Scientist: The target is an ANTAR domain-containing protein from Rhodospirillales.

Target sequence: MPVDPAQVFRTATDLLRRHGRLAVELAEEEVQSVARAGDLPALDLALLVLTEIERHQGRSSTPVT

Starting minibinder sequence: SAKLEALLENYQTLLESILQNGDFELIDDLEQAFLDIIDELEEMAEEGYDPEEVEFLKRLHRRKYRVVMNIIKEAIAKAQQ

This is the structural model for those sequences.
């Protein structure tokens, strides 16, 4: 199933808005969860979301801790 | 790019063979397929593709490779029990 880039962006920004400094940790936990389940399509989505969150943190002048 | 798409398809085929069929002899080929993806992304940056998009894709595929290698290592350990 193809991943919608707009959904990735919305999911990542929602996690950052709702959870702030915990967003990366939550996204990492989701990657590990779907990896253990062997769900490759879900893994691709979770990785895209995690990578988008990390991109936001790498560009922030204010620490997200 | 058509070359990047072909490299990604090759990587995915190898990954599925390893995880679904236990074809662990393909692990070295998976590593080479991963390195080929990174090399192509670096070439795309030199060709004028958006550097931010290239760096996003490099980070994504490096992370995926680390995650899938951990899955594969655990699968090998279970097969040896």
């Amino acid at each position: 199933m193809p991943v919608d880039p707009a959904q990735v962006f919305r999911t990542a920004t929602d996690l950052l808005r709702r959870h702030g400094r915990l967003a990366v940790e939550l996204a990492e936990e989701e990657v590990q969860s779907v990896a253990r389940a062997g769900d490759l399509p879900a893994l691709d989505l979770a990785l895209l979301v995690l990578t988008e969150i990390e991109r936001h943190q790498g560009r922030s002048s204010t620490p997200v801790t | 790019s058509a070359k990047l798409e072909a490299l990604l398809e090759n990587y995915q085929t190898l990954l599925e063979s390893i995880l679904q069929n236990g074809d662990f002899e393909l692990i070295d080929d998976l590593e080479q397929a991963f390195l080929d993806i990174i090399d192509e992304l670096e070439e795309m940056a030199e060709e004028g593709y958006d550097p931010e998009e290239v760096e996003f894709l490099k980070r994504l595929h490096r992370r995926k490779y680390r995650v899938v290698m951990n899955i594969i290592k655990e699968a090998i350990a279970k097969a040896q029990q």

Every structure and outcome here is a computed prediction, with no measurement behind it.

The first mutant changes the binder's L to M at position 19 and I to A at position 71. How does that affect recognition of the target?

Colleague: Predicted recognition improves, and this mutant becomes the baseline. In binder helix 1, L19 only grazes target L40, while the flexible M19 also brushes A35 and G38. In helix 3, A71 keeps the contact that I71 has with target A35, so a small side chain seems sufficient there. Binder E16 also settles against target L40, while binder R59 and L60 lose their packing against target T51. Neither mutation can take the credit alone.

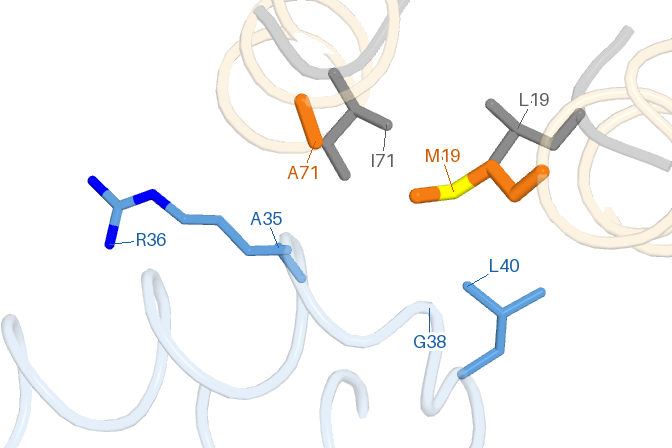
L to M at position 19 and I to A at position 71, with old side chains in gray, new ones in orange, and target A35, R36, G38 and L40 in blue. Here and below, any dashes link polar atoms that lie close in one sampled model; the discussion ignores those that don't recur across predictions.

Scientist: After Q to R at position 20, does the binder attach better?

Colleague: No, it is predicted to attach about as before. Q20, in helix 1, lightly touches target G38 and L40, and R20 finds no lasting partner. Little seems to be lost or gained, and the baseline keeps Q20.

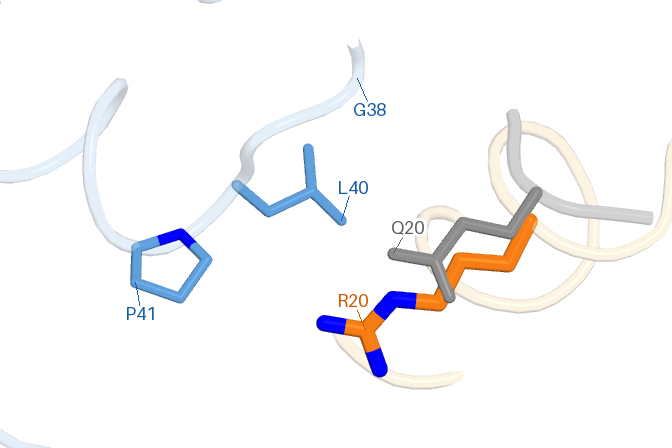
Q to R at position 20, with target G38, L40 and P41.

Scientist: Is Q to F at position 12 better, worse or a tie?

Colleague: A predicted tie. Q12, also in helix 1, skims target L40 and D44, whereas F12 rests against L40. An aromatic ring is a reasonable partner for leucine, but the firmer contact brings no clear benefit, so Q12 stays.

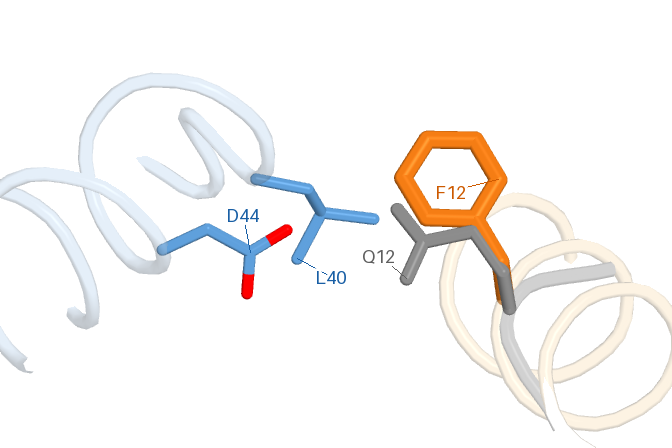
Q to F at position 12, with target L40 and D44.

Scientist: What does R to W at position 63 do to recognition?

Colleague: Predicted recognition suffers badly. R63, in helix 3, lies against target L47 and L50 and forms a salt bridge with E54. Tryptophan keeps the leucine contacts but has no charge to pair with the glutamate. The binder shifts: its Y11 and Q12 meet target L40 and its M19 meets R36, while its E16, F56 and L60 lose their packing against target L40, T51 and L48, respectively. The salt bridge may help hold the binder in register, and R63 stays.

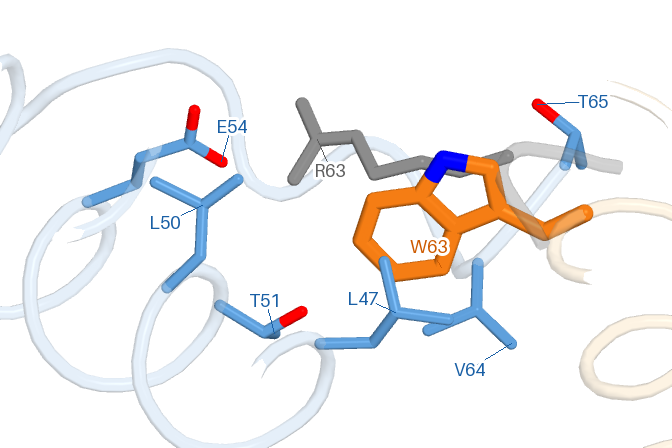
R to W at position 63, with target L47, L50, T51 and E54.

Scientist: Take Q to T at position 20, F to Y at 56, R to G at 59 and R to Y at 63. Does that mutant attach better?

Colleague: No, it is predicted to attach far less well and is set aside. T20 loses the light touch on target G38 and L40. In helix 3, Y56 trades packing against target T51 for a hydrogen bond to E54, G59 has no stable contact, and Y63 sits against target L50 and T65. The salt bridges from binder R59 and R63 to target E54 are gone, a plausible cause of the drop. The binder also moves, pairing its E53 with the target's own R59 and drawing its L60 off target L48.

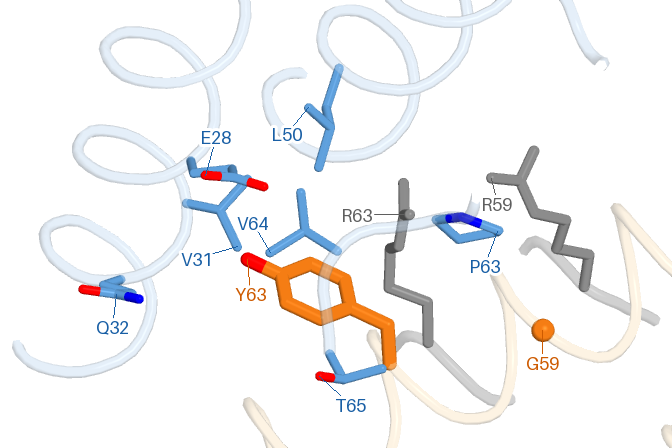
R to Y at position 63 and R to G at position 59, with target residues including V31, L50 and T65.

Scientist: How would you rate L to P at position 15, R to D at 63, A to S at 71 and E to Q at 74?

Colleague: Far worse in the prediction, so the baseline stands. There, binder L15 meets target L40, A71 meets A35, and R63 and E74 form salt bridges with target E54 and R36. The mutant cannot be placed reliably, so its contacts are unknown. Proline may disrupt helix 1, and D63 would bring a negative charge near target E54, but these effects cannot be separated.

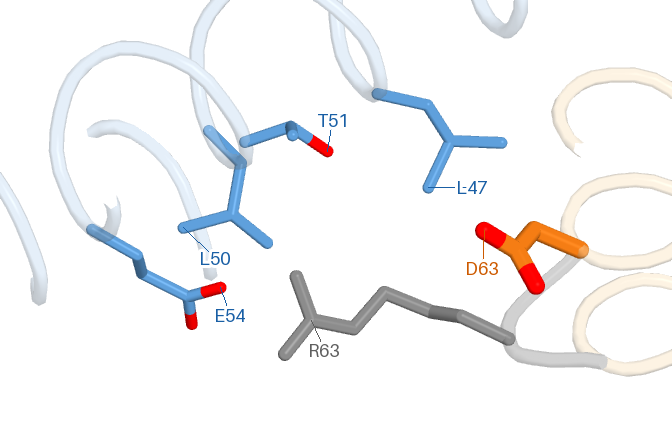
R to D at position 63, with target L47, L50, T51 and E54.

Scientist: How does recognition respond to F to Q at position 56 and V to I at 67?

Colleague: It suffers in the prediction, and neither mutation is kept. F56 leans on target T51, whereas the polar Q56 holds no contact. Further along helix 3, I67 meets target V31 just as V67 does. Losing the ring is the more visible explanation, although the extra bulk at 67 could also matter.

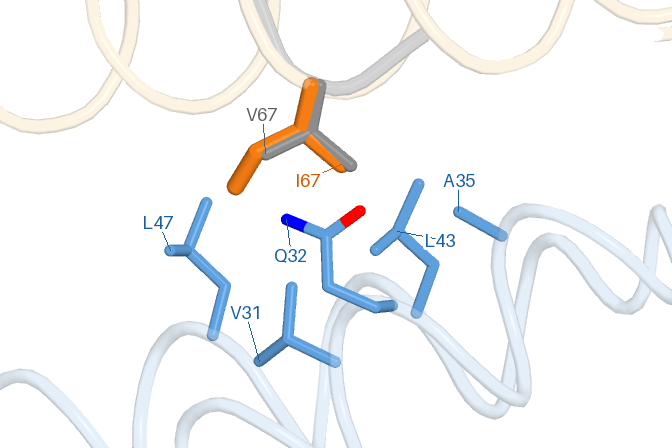
V to I at position 67, with target V31, Q32, A35, L43 and L47.

Scientist: With E to S at position 16 and N to E at 70, is attachment any better?

Colleague: No, it is expected to be about the same, and the baseline is unchanged. E16 lies against target L40, which the shorter serine only just reaches. Position 70, in helix 3, has no regular target partner as either residue. The E16 contact therefore looks dispensable in this setting.

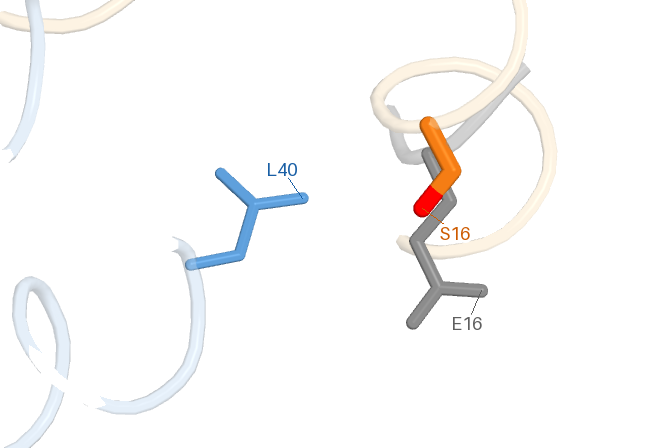
E to S at position 16, with target L40.

Scientist: Better, worse or a tie for L to F at position 60?

Colleague: Better, by prediction, and F60 joins the baseline. L60, in helix 3, sits against target L47 and L48. Phenylalanine keeps those contacts and also reaches target M1 and D44. This is the only mutation, so the gain belongs to it, probably because the broad ring covers more of the surface around those hydrophobic leucines.

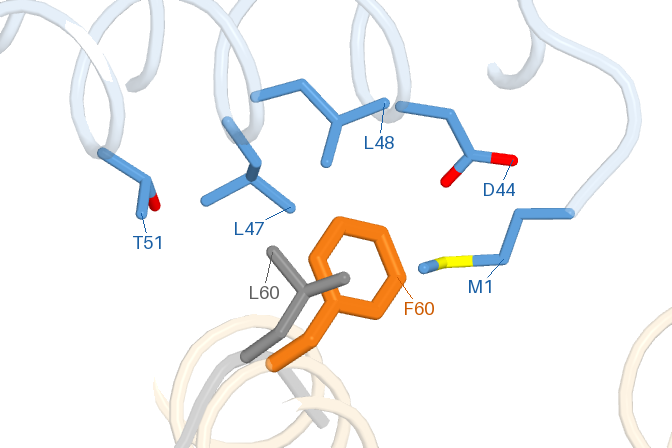
L to F at position 60, with target M1, D44, L47, L48 and T51.

Scientist: What happens to recognition with F to R at position 60, R to E at 63, A to L at 71 and E to D at 74?

Colleague: Predicted recognition falls sharply, and none of these is kept. No trustworthy bound arrangement emerges, so I can only reason from the baseline. R60 would put a charge against target L47 and L48, and E63 would face the like-charged target E54. L71 adds bulk beside target A35, and D74 shortens the side chain that reaches target R36. Any of these could contribute.

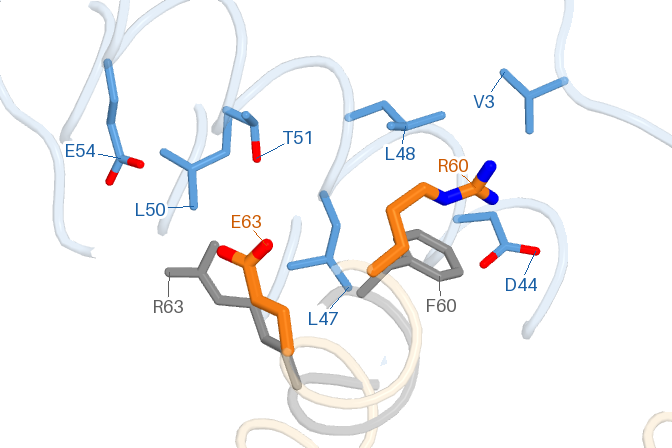
F to R at position 60 and R to E at position 63, with target residues including D44, L47, L48, L50 and E54.

Scientist: Does the binder attach better with Q to T at position 12, S to A at 17, I to A at 18 and N to E at 70?

Colleague: No, it is modelled as attaching less well, so the baseline holds. T12 loses a faint contact with target L40, and the other positions have no persistent target contact before or after. The contacts do not really explain this result. Trimming I18 might loosen the binder's own fold, but that is conjecture.

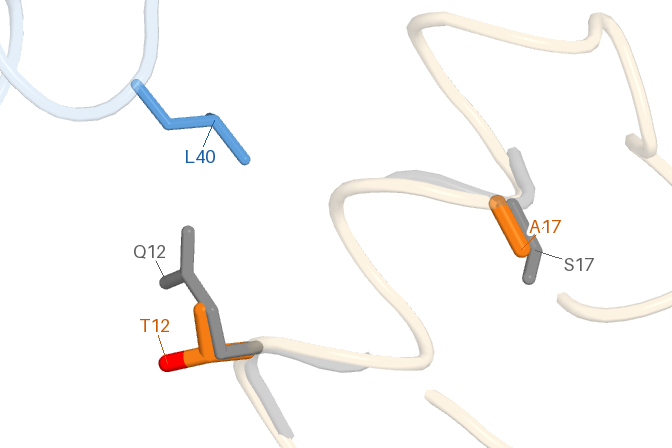
Q to T at position 12 and S to A at position 17, with target L40.

Scientist: What is your verdict on F to L at position 60 with E to Q at 74?

Colleague: Worse, as computed. L60 still meets target L47 and L48 but gives up M1 and D44. Neutral Q74 only brushes target R36, where E74 forms a salt bridge. The result agrees with the earlier preference for phenylalanine at 60, though it leaves the salt bridge's own worth uncertain. F60 and E74 stay.

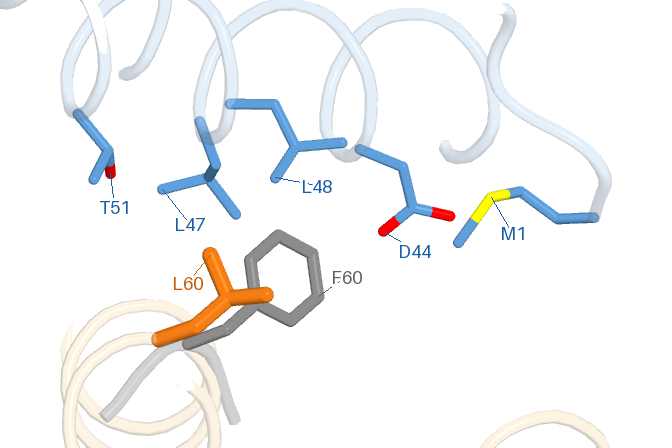
F to L at position 60, with target M1, D44, L47, L48 and T51.

Scientist: How is recognition affected by Q to I at position 12, F to Q at 56, R to M at 63 and K to I at 64?

Colleague: It is predicted to suffer greatly, and the mutant is dropped. In the baseline, Q12 grazes target L40 and F56 covers target L48 and T51. R63 pairs with target E54, while its helix 3 neighbour K64 lies along target L43 and L47 and pairs with D44. The mutant has no dependable placement. Methionine and isoleucine offer hydrocarbon without the positive charge, so lost salt bridges are a likely factor, alongside the missing ring at 56.

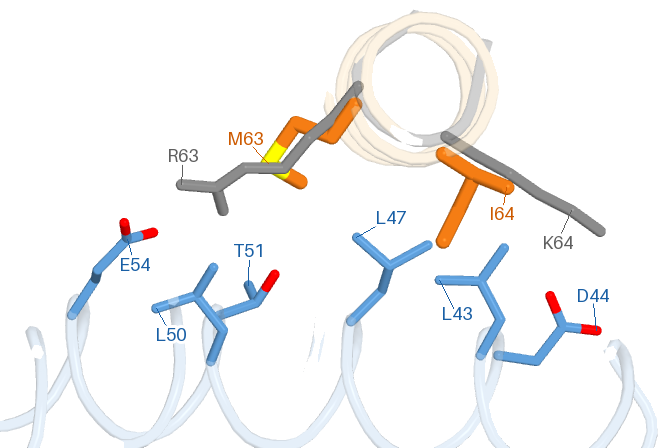
R to M at position 63 and K to I at position 64, with the mutant laid onto the baseline's pose beside target L43, D44, L47, L50, T51 and E54.

Scientist: Does L to F at position 57 make the binder attach better?

Colleague: No, predicted attachment is about as before, and L57 stays. This helix 3 residue only skims target M1, and F57 makes no sustained contact. The position seems too peripheral for a larger side chain to help.

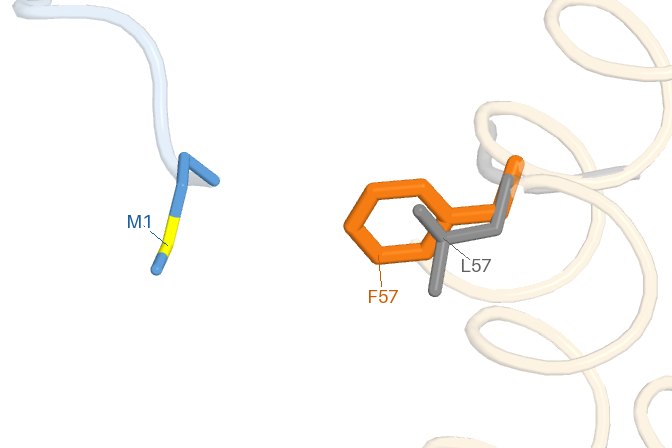
L to F at position 57, with target M1.

Scientist: Consider Q to R at position 12, L to G at 15, M to L at 19 and Q to R at 20. Better, worse or a tie?

Colleague: Better in the prediction, and all of these helix 1 mutations enter the baseline. R12 lies against target L40 and P41, where Q12 only grazes L40. G15 gives up most of leucine's contact with L40. L19 replaces methionine's glancing contacts with firmer packing against target G38, in a loop. R20 also goes from glutamine's light touch to resting on G38, and hydrogen bonds to its backbone. Since R20 alone is a tie on an earlier baseline, its new contacts may depend on the surrounding changes. No single mutation can be credited.

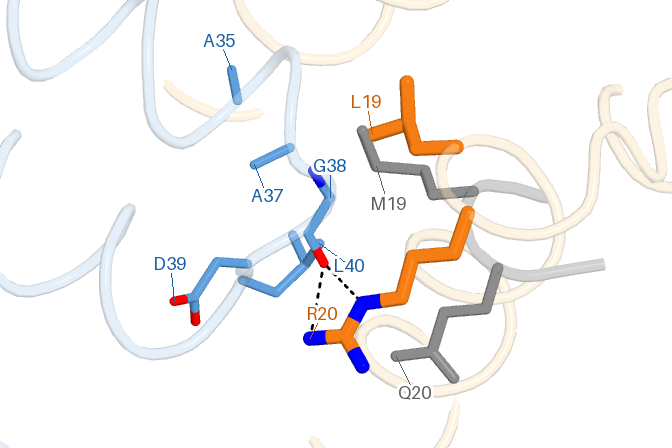
M to L at position 19 and Q to R at position 20, with target A35, A37, G38, D39 and L40.

Scientist: What is the effect on recognition of R to L at position 12, L to K at 19, R to K at 63 and V to M at 68?

Colleague: Predicted recognition is much poorer, so the baseline remains. L12 keeps target L40 but loses P41. K19 leaves target G38 and hydrogen bonds to the backbone of R36. K63 retains target L47 and the E54 salt bridge but loses L50. In helix 3, V68 brushes target L40 and L43, and M68 only L40. Binder R20 also lets go of target G38, and binder K64 of target L43. Keeping the charge at 63 does not rescue this combination, perhaps because so much packing is lost.

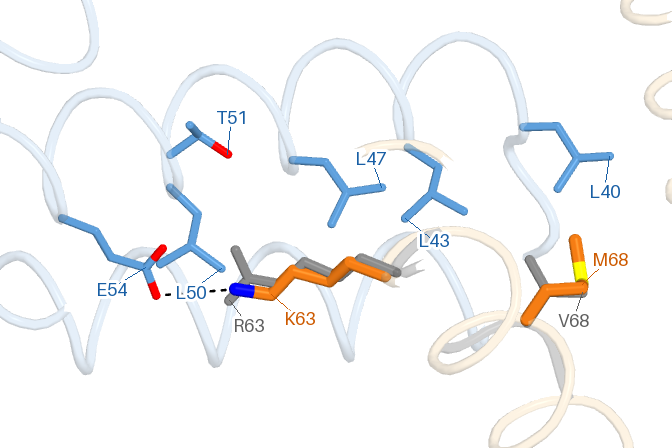
R to K at position 63 and V to M at position 68, with target L40, L43, L47, L50, T51 and E54.

Scientist: After R to H at position 59, does the binder attach better?

Colleague: No, it is expected to attach about as before, so R59 is retained. In this baseline, binder R59 only just reaches target S61, and H59 has no steady partner. There appears to be little to lose here.

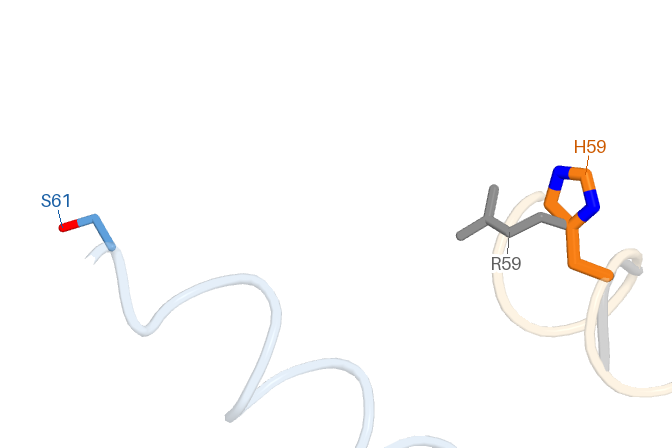
R to H at position 59, with target S61.

Scientist: Which design ranks best overall?

Colleague: The current baseline, whose predicted interface is confident and ranks far above that of the starting design. It differs from the start by Q to R at position 12, L to G at 15, Q to R at 20, L to F at 60 and I to A at 71.

Its sequence: SAKLEALLENYRTLGESILRNGDFELIDDLEQAFLDIIDELEEMAEEGYDPEEVEFLKRFHRRKYRVVMNAIKEAIAKAQQ

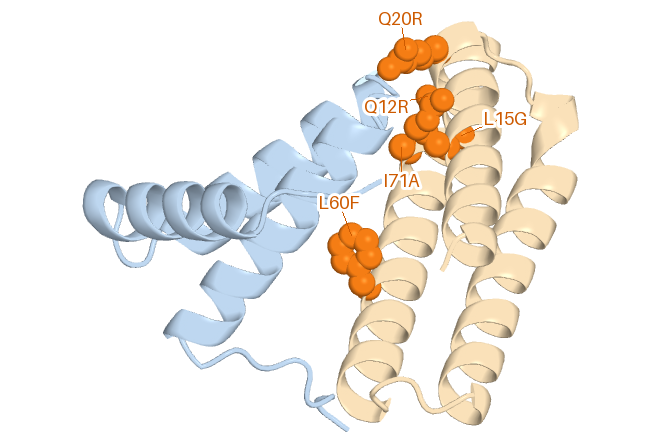
The whole final complex, with the target in pale blue, the binder in pale orange and the side chains that differ from the start as orange spheres.

Scientist: So what does this target want from a binder?

Colleague: The predictions favor a helix 3 that covers the target's hydrophobic patch and pairs with the charges around it. That means phenylalanine at 60 over target L47 and L48, the clearest single gain, supported by F56 against target L48 and T51. Arginine at 63 combines packing against target L47 and L50 with a salt bridge to E54. Binder K64 and E74 complement target D44 and R36, while the compact V67 and A71 fit against target V31 and A35, though none of these is tested alone.

In helix 1, the favored combination has G15, with R12 against target L40 and P41, and L19 and R20 against target G38. Mutations at binder positions 16, 57 and 59 make little predicted difference. The predictions argue against replacing R63, since every mutant that does so fares far worse, and against combinations that strip the rings from 56 or 60 or remove the charges facing the target.